# Mutating a nanobody against an FHA domain protein

The starting design is a 114-residue nanobody that sits against strands and neighbouring loops of its target, an FHA domain-containing protein from Sessilibacter corallicola. None of these binders has been made or tested; structures and binding effects alike are predictions.

Target sequence: MTVPSVKENLSQWSLVANDSWIKGQRFQLAKGAQTIGRSTDATLTFPSKHLSRLHAEITVSEDFLFVTDLKSANGTFVNGKLINSAKIKPGDHIRFDQFSFVVEGPQNHA

Starting design: QVQLVESGGGLVQAGGSLRLSCAASGSISNANQAGWYRQAPGKQRELVAAIYLGGNIIYADSVKGRFTLSRDNAKNTVYLQMNSLKPEDTAVYYCNVKKYGGYWGQGTQVTVSS

Backbone model:
Amino acid sequence: MTVPSVKENLSQWSLVANDSWIKGQRFQLAKGAQTIGRSTDATLTFPSKHLSRLHAEITVSEDFLFVTDLKSANGTFVNGKLINSAKIKPGDHIRFDQFSFVVEGPQNHA
Amino acid sequence: QVQLVESGGGLVQAGGSLRLSCAASGSISNANQAGWYRQAPGKQRELVAAIYLGGNIIYADSVKGRFTLSRDNAKNTVYLQMNSLKPEDTAVYYCNVKKYGGYWGQGTQVTVSS
């Protein structure tokens, strides 16, 4: 019986931090559902006071990224607009309270 | 399920060094996060250092320049090199890996005497 390789879980989606405290770092996203938050119970944890303990869920596939706010204290914003859920395009800006990222993802270019 | 086995803790004098190891039962190269937290008596557990998917590393301000996190993907092991240790570094150090769930080691005691 074979175990799936680590490469099967990787995606072409990344979050590029806008905040100076993490200096524009790129955080590659694995496929599947991940919880972003301040709590150690989140599956993607950042030590930012702007994040609720469990702030949002990010669902990643080959072709899409979907973000859902988990009733966060200060909200989740896509391109400046408060959302409950949103489908994300490459280049979109996601902000969890004041903790923000630019999304990079798959591109089909000529 | 990922099992984590920590080692390398102990008693050391201030100014000394220790190297903590955390051996994982499975691959950690695809984990969303892997690293170390610590908890001193009467305090909440705090981040010491974490490596994220893609290789970024974040350190707590209190340890920057003194501690170095590294990862050996071939051995599924995360290391914390702790130099210039201070009594305030005394704590139980916990390995943590986040891979669709949070996995924790049993903790290893680090005691820094003055």
């Amino acid at each position: 019986m074979t175990v799936p390789s680590v490469k099967e879980n990787l995606s072409q989606w990344s979050l590029v931090a806008n905040d100076s405290w993490i200096k524009g770092q790129r955080f590659q996203l694995a496929k599947g559902a991940q919880t972003i938050g301040r709590s150690t119970d989140a599956t993607l944890t950042f030590p930012s006071k702007h994040l609720s303990r469990l702030h949002a869920e990010i669902t990643v596939s080959e072709d899409f990224l979907f973000v859902t706010d988990l009733k966060s204290a200060n909200g989740t914003f896509v391109n400046g607009k408060l959302i409950n859920s949103a489908k994300i395009k490459p280049g979109d800006h996601i902000r969890f309270d004041q903790f923000s990222f630019v999304v990079e993802g798959p591109q089909n270019h000529a | 399920q990922v099992q984590l086995v920590e080692s390398g803790g102990g008693l050391v004098q201030a100014g000394g060094s220790l190297r903590l190891s955390c051996a994982a039962s499975g691959s950690i190269s695809n984990a969303n996060q892997a690293g170390w937290y610590r908890q001193a008596p009467g305090k909440q557990r705090e981040l010491v250092a974490a490596i994220y998917l893609g290789g970024n590393i974040i350190y707590a301000d209190s340890v920057k320049g003194r501690f170095t996190l590294s990862r050996d993907n071939a051995k599924n092991t995360v290391y914390l090199q702790m130099n210039s240790l201070k009594p305030e570094d005394t704590a139980v150090y916990y390995c943590n890996v986040k891979k669709y769930g949070g996995y924790w080691g049993q903790g290893t005691q680090v005691t820094v005497s003055s």

Numbering is sequential along each chain, not by an antibody scheme. In the binder's CDR2, Y52 lies against target F27, L44 and F46, L53 against target L10, Q28, L29 and A30, and I58 against target W21, I22 and F27. Binder N56 hydrogen-bonds to target Q25 and the backbone of R26.

The other loops also bond to the target's backbone: CDR1 residues N32 and Q33 at T43 and T45 respectively, and CDR3 residue K98 at T40 and A42. From the framework, Y37 and W104 touch target T40, and L47 meets target P47.

Each design below is built on, and compared with, the best so far, called the baseline. All mutations are in the binder.

## L53→R and Y100→V

Does combining L53→R with Y100→V weaken binding?

Result: Yes, it is predicted to. Arginine at 53 keeps leucine's contacts with target L10 and Q28 but loses L29 and A30. Valine at 100, in CDR3, gives up tyrosine's faint contact with target N9 and T43. A charge may suit the largely nonpolar patch around position 53 poorly, though the two mutations are not separated here. Neither is kept.

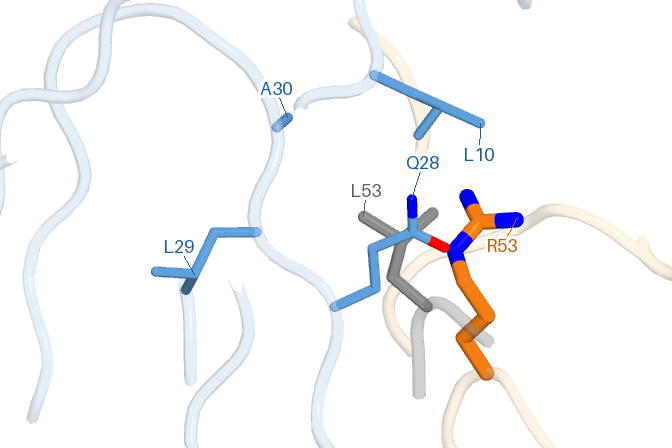
L53→R beside target L10, Q28, L29 and A30, with the old side chain gray, the new one orange and target residues blue. In every panel, a dashed line is a polar contact in that particular model; the description keeps to bonds found in a majority of the models.

## Y100→N

I only have budget for designs that improve binding. Does Y100→N qualify?

Result: It doesn't; predicted binding is flat. Tyrosine only grazes target N9 and T43, and asparagine makes no lasting contact, so the ring seems to contribute little. The baseline keeps Y100.

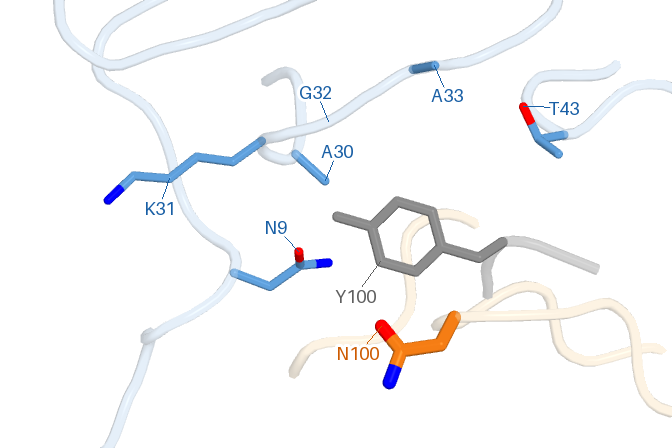
Y100→N, shown with target residues including N9 and T43.

## S27→V and N32→L

Does the pair S27→V and N32→L damage binding to the target?

Result: It does; modelled binding suffers. Valine loses serine's light touch on target V6. Leucine rests against target A30, Q34 and T43 but cannot make asparagine's hydrogen bond to the T43 backbone. Elsewhere, binder Y37 and K98 gain bonds to target T45, while binder Y52 loses contact with target L44. The lost backbone bond is a plausible cost, but neither mutation can be singled out. Both are dropped.

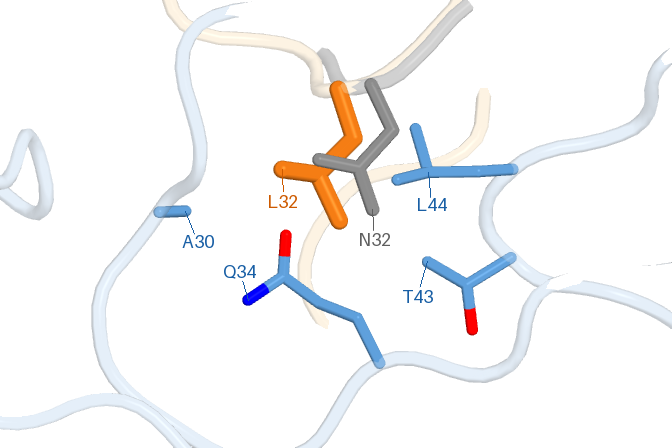
N32→L with target A30, Q34, T43 and L44.

## G102→K

I'm thinking about G102→K for the binder. Is it worth it?

Result: Not for binding; no real change is expected. Glycine at this CDR3 position has no persistent contact, whereas lysine reaches the backbone of target D41 with a hydrogen bond. Binder K98 also gains a bond to target T45. Such bonds replace bonds to water, which may be why they bring no clear benefit here. The baseline is unchanged.

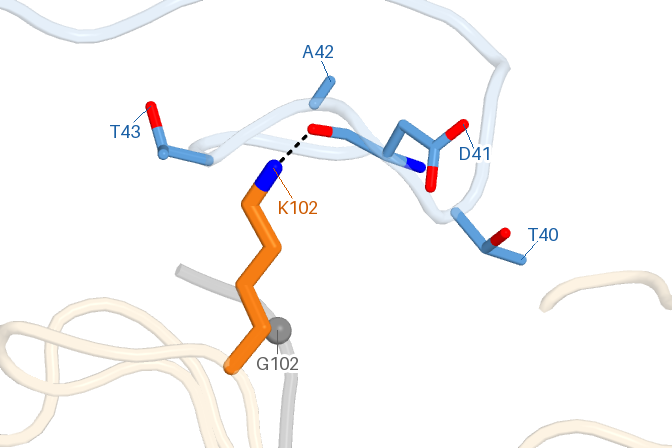
G102→K with target T40, D41, A42 and T43.

## Y52→F and Y100→R

Could you say whether the binder attaches better after Y52→F and Y100→R?

Result: No, it is predicted to attach about as before. Phenylalanine lacks the hydroxyl that bonds to the target's T45 backbone, but its ring still lies against F27, L44 and F46. Arginine at 100 loses tyrosine's marginal contacts, and binder K98 gains a bond to target T45. The hydroxyl at 52 appears dispensable, at least in this pairing. The design is not carried forward.

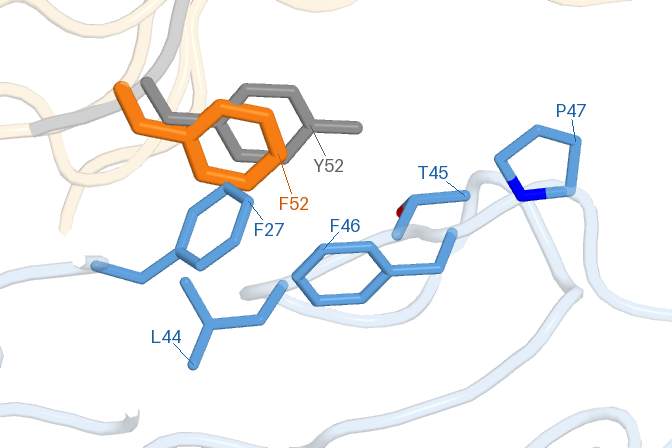
Y52→F with target F27, L44, T45, F46 and P47.

## Y100→L

If Y100→L were adopted, would it be worth keeping for binding?

Result: Not especially; computed binding barely changes. Leucine does not maintain tyrosine's slight contact with target N9 and T43. With both a polar and a nonpolar replacement neutral, position 100 looks peripheral. Tyrosine stays.

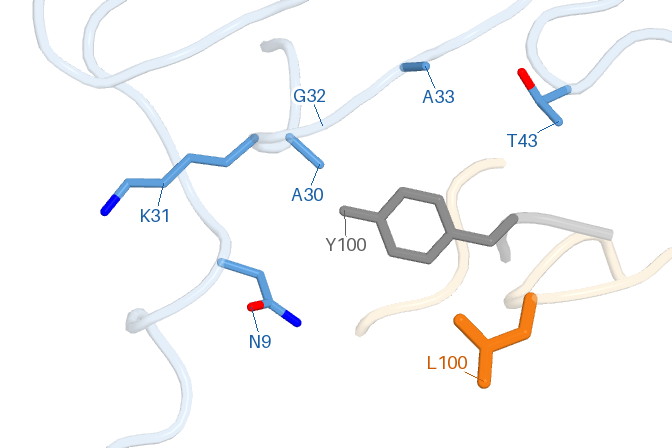
Y100→L with target N9, A30, K31, G32, A33 and T43.

## L53→F and K98→R

Do L53→F and K98→R together weaken binding?

Result: Yes, and the predicted loss is large. In the baseline, L53 covers the patch around target L10 and L29, while K98 bonds to the backbone of target T40 and A42. The mutated binder cannot be placed reliably on the target, so there are no new contacts to explain the loss or divide the blame. Both mutations are discarded.

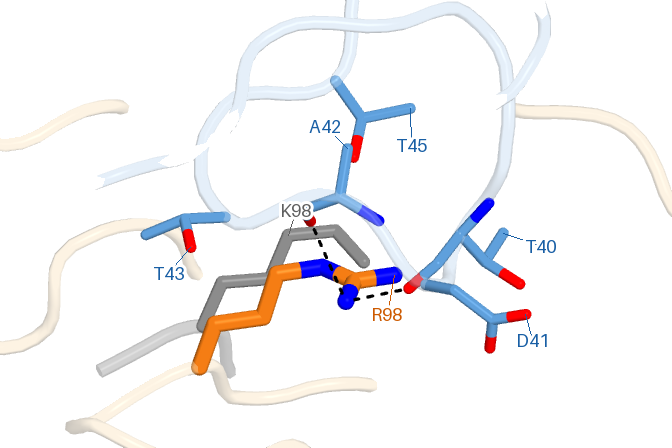
K98→R with target T40, D41, A42, T43 and T45.

## Y52→P

My budget covers only gains in binding. Does Y52→P qualify?

Result: It doesn't; predicted binding drops sharply, and no dependable bound arrangement emerges. Proline removes the aromatic ring that meets target F27, L44 and F46, along with the hydroxyl that bonds to T45. It also restricts the backbone and may distort CDR2. The baseline stands.

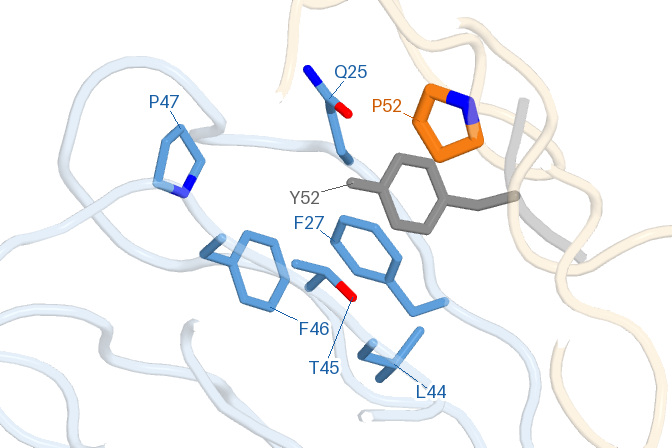
Y52→P with target Q25, F27 and L44 through P47.

## N56→S

Does N56→S damage binding to the target?

Result: It doesn't; binding is predicted to improve. Serine gives up asparagine's hydrogen bond to target Q25 but keeps the bond to the R26 backbone and the contact with F27. A new hydrogen bond joins the backbones of binder L53 and target Q28. The shorter side chain may let CDR2 settle more comfortably along this target strand. This design becomes the baseline.

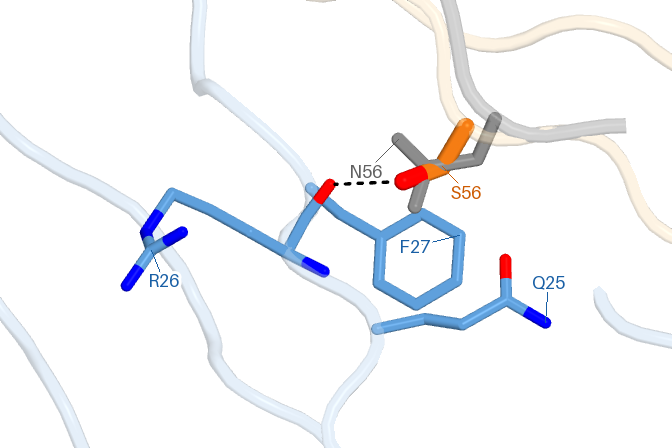
N56→S with target Q25, R26 and F27.

## I57→V

I'm considering I57→V. Is it worth making?

Result: Not for binding, which is expected to stay about level. Isoleucine and valine both merely brush target Q25 from this CDR2 position, so trimming one carbon probably takes little from the interface. The baseline retains I57.

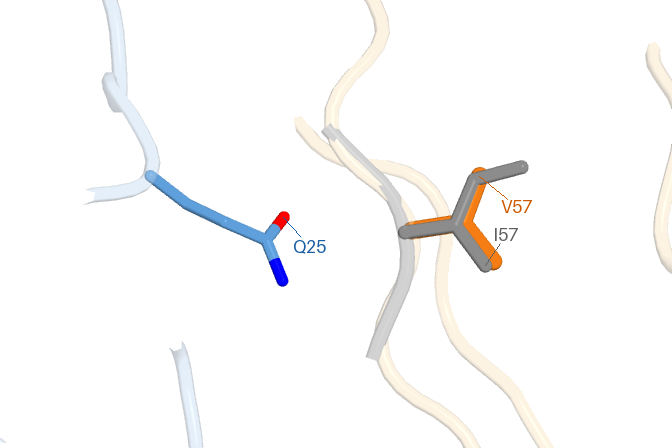
I57→V with target Q25.

## Y52→A

Could you tell me whether the binder attaches better after Y52→A?

Result: No, it is predicted to attach far less well, and its position on the target becomes uncertain. A methyl group is unlikely to fill tyrosine's place against target F27, L44 and F46. Since alanine and proline both fare badly while phenylalanine is tolerated, the aromatic ring seems to be what matters. Alanine is not kept.

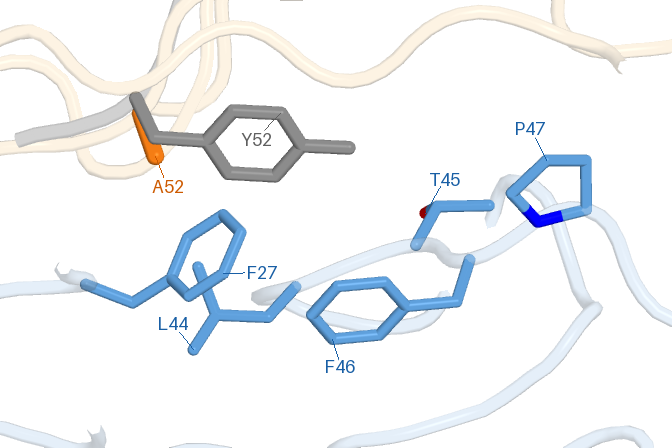
Y52→A with target F27 and L44 through P47.

## K98→R

If K98→R were adopted alone, would it be worth keeping?

Result: No, modelled binding declines with it. Arginine preserves lysine's bonds to the backbone of target T40 and A42. However, it leans on T40 instead of T43 and loses the bond to target T45 that lysine makes in this baseline. The charge is the same, so the broad, flat guanidinium group may simply fit this loop less well. K98 stays.

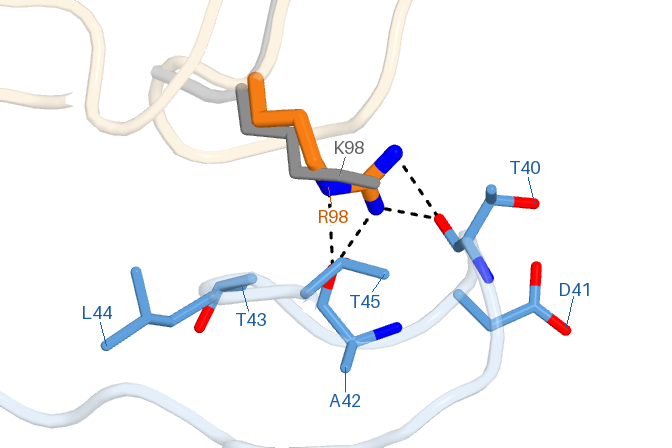
K98→R with the target stretch from T40 to T45.

## G54→E

Does G54→E weaken binding?

Result: Yes, severely, according to the prediction. Glycine at this CDR2 position only skims target Q28. Glutamate presses against target R26 and Q28, and the backbone bond between binder L53 and target Q28 disappears. The loop may need glycine's small size or backbone freedom more than it benefits from an acid near an arginine. The baseline keeps G54.

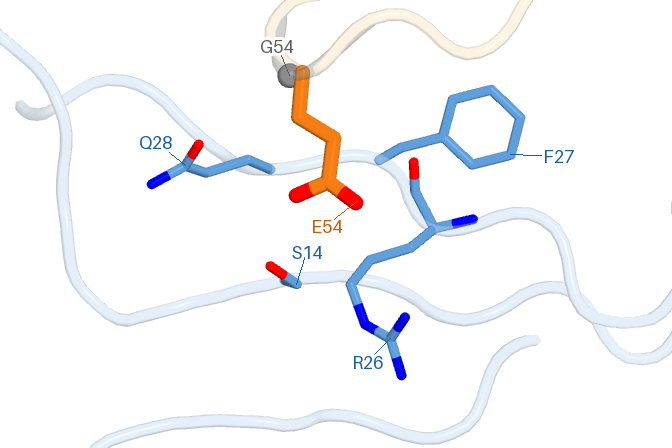
G54→E with target S14, R26, F27 and Q28.

## L53→F and Y100→R

I can only afford designs that improve binding. Does L53→F with Y100→R qualify?

Result: It doesn't; computed binding goes down. Phenylalanine still touches target L10, Q28 and A30, but loses L29 and the backbone bond to Q28. Position 100 has no stable contact before or after. A poor fit of the rigid ring at 53 is the likelier cause, although it is not tried alone. Neither mutation is carried forward.

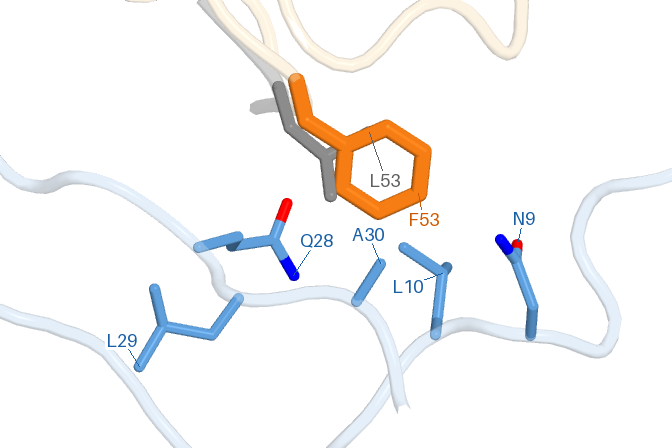
L53→F with target N9, L10, Q28, L29 and A30.

## K98→T

Does K98→T harm binding to the target?

Result: It does; predicted binding suffers. Threonine only just reaches target T40, A42 and T43, and lysine's hydrogen bonds to T40, A42 and T45 are gone. A new contact between binder N32 and target T43 does not compensate. Taken with the arginine design, this suggests that both lysine's reach and its compact charged tip matter. K98 remains.

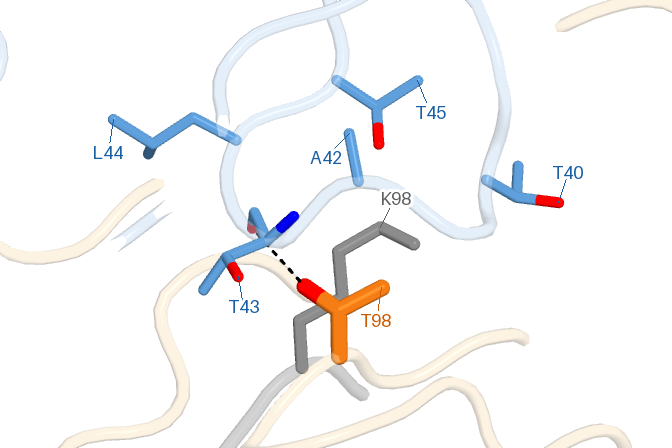
K98→T with target T40, A42, T43, L44 and T45.

## S56→W

I'm thinking about S56→W. Is it worth it?

Result: Probably not; binding is predicted to fall steeply. Tryptophan spreads over target Q25, R26 and F27, but serine's bond to the R26 backbone is lost, as is the backbone bond between binder L53 and target Q28. Its bulk may hold CDR2 away from the strand. The baseline keeps S56.

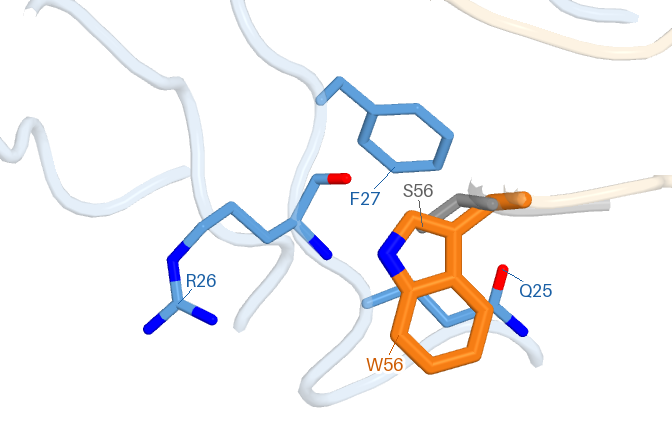
S56→W with target Q25, R26 and F27.

## S56→D

Could you say whether S56→D makes the binder attach better?

Result: No, it attaches much less well in the prediction. Aspartate keeps serine's bond to the target's R26 backbone and its contact with F27, adding a bond to Q25 and contact with Q25 and R26. These contacts do not explain the loss. One possibility is the cost of stripping water from a charged group in a tight space. Serine stays.

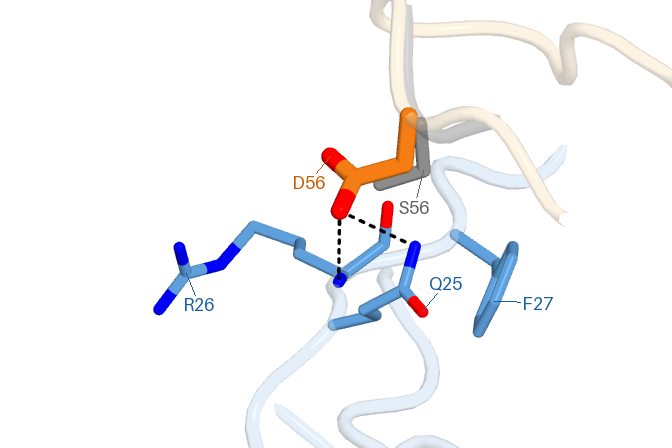
S56→D with target Q25, R26 and F27.

## Y52→F and G102→K

If Y52→F and G102→K were adopted together, would they be worth keeping?

Result: Yes, predicted binding improves with them. Phenylalanine holds the contacts with target F27, L44 and F46 while losing the bond to the T45 backbone. Lysine, where glycine had no regular contact, bonds to the backbone of target D41 and lies along D41 and A42. Binder N32 gains a bond to target Q34 and contact with T43, and binder Y37 a bond to target T45, although binder L53 loses its backbone bond to target Q28.

Both mutations appear in neutral designs made before N56→S, so the gain may depend on their pairing or on S56, and neither can take the credit alone. This design becomes the baseline.

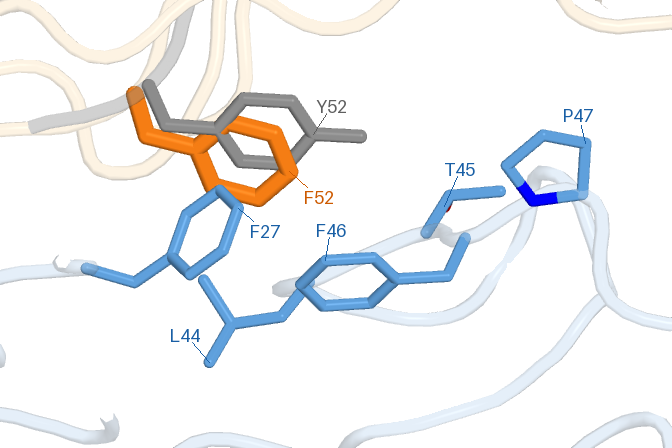
Y52→F with target F27, L44, T45, F46 and P47.

## The design with Y52→F, N56→S and G102→K

The best design overall carries these three mutations. It is predicted to bind far better than the starting design, with moderate confidence in the modelled interface.

Final design: QVQLVESGGGLVQAGGSLRLSCAASGSISNANQAGWYRQAPGKQRELVAAIFLGGSIIYADSVKGRFTLSRDNAKNTVYLQMNSLKPEDTAVYYCNVKKYGKYWGQGTQVTVSS

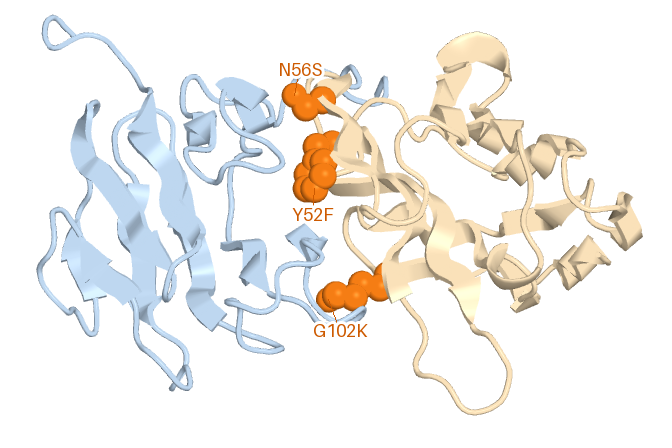
The whole final complex, with the target pale blue, the binder pale orange and side chains that differ from the start as orange spheres.

## What does this target want from a binder?

The predictions favor a closely fitted CDR2: an aromatic ring at 52 against target F27, L44 and F46, leucine at 53 against target L10, L29 and A30, glycine at 54, and a small, neutral serine at 56 bonding to the target's R26 backbone. Binder I58 extends the nonpolar contact to target W21, though no design varies it.

Along target T40 to T45, they favor polar side chains that reach the backbone, notably lysine at binder 98, joined by lysine at 102 in the company of F52 and S56. Binder N32 and Q33 add polar contacts, while positions 57 and 100 seem to offer little.

They argue against removing the ring at binder 52, placing glutamate at 54, using tryptophan or aspartate at 56, and exchanging K98 for arginine or threonine. Arginine or phenylalanine at 53 and leucine at 32 also look unfavorable, though each is seen only alongside another mutation. Added contact alone is a poor guide here: at 54 and 56, larger side chains touch more of the target and are predicted to bind much worse.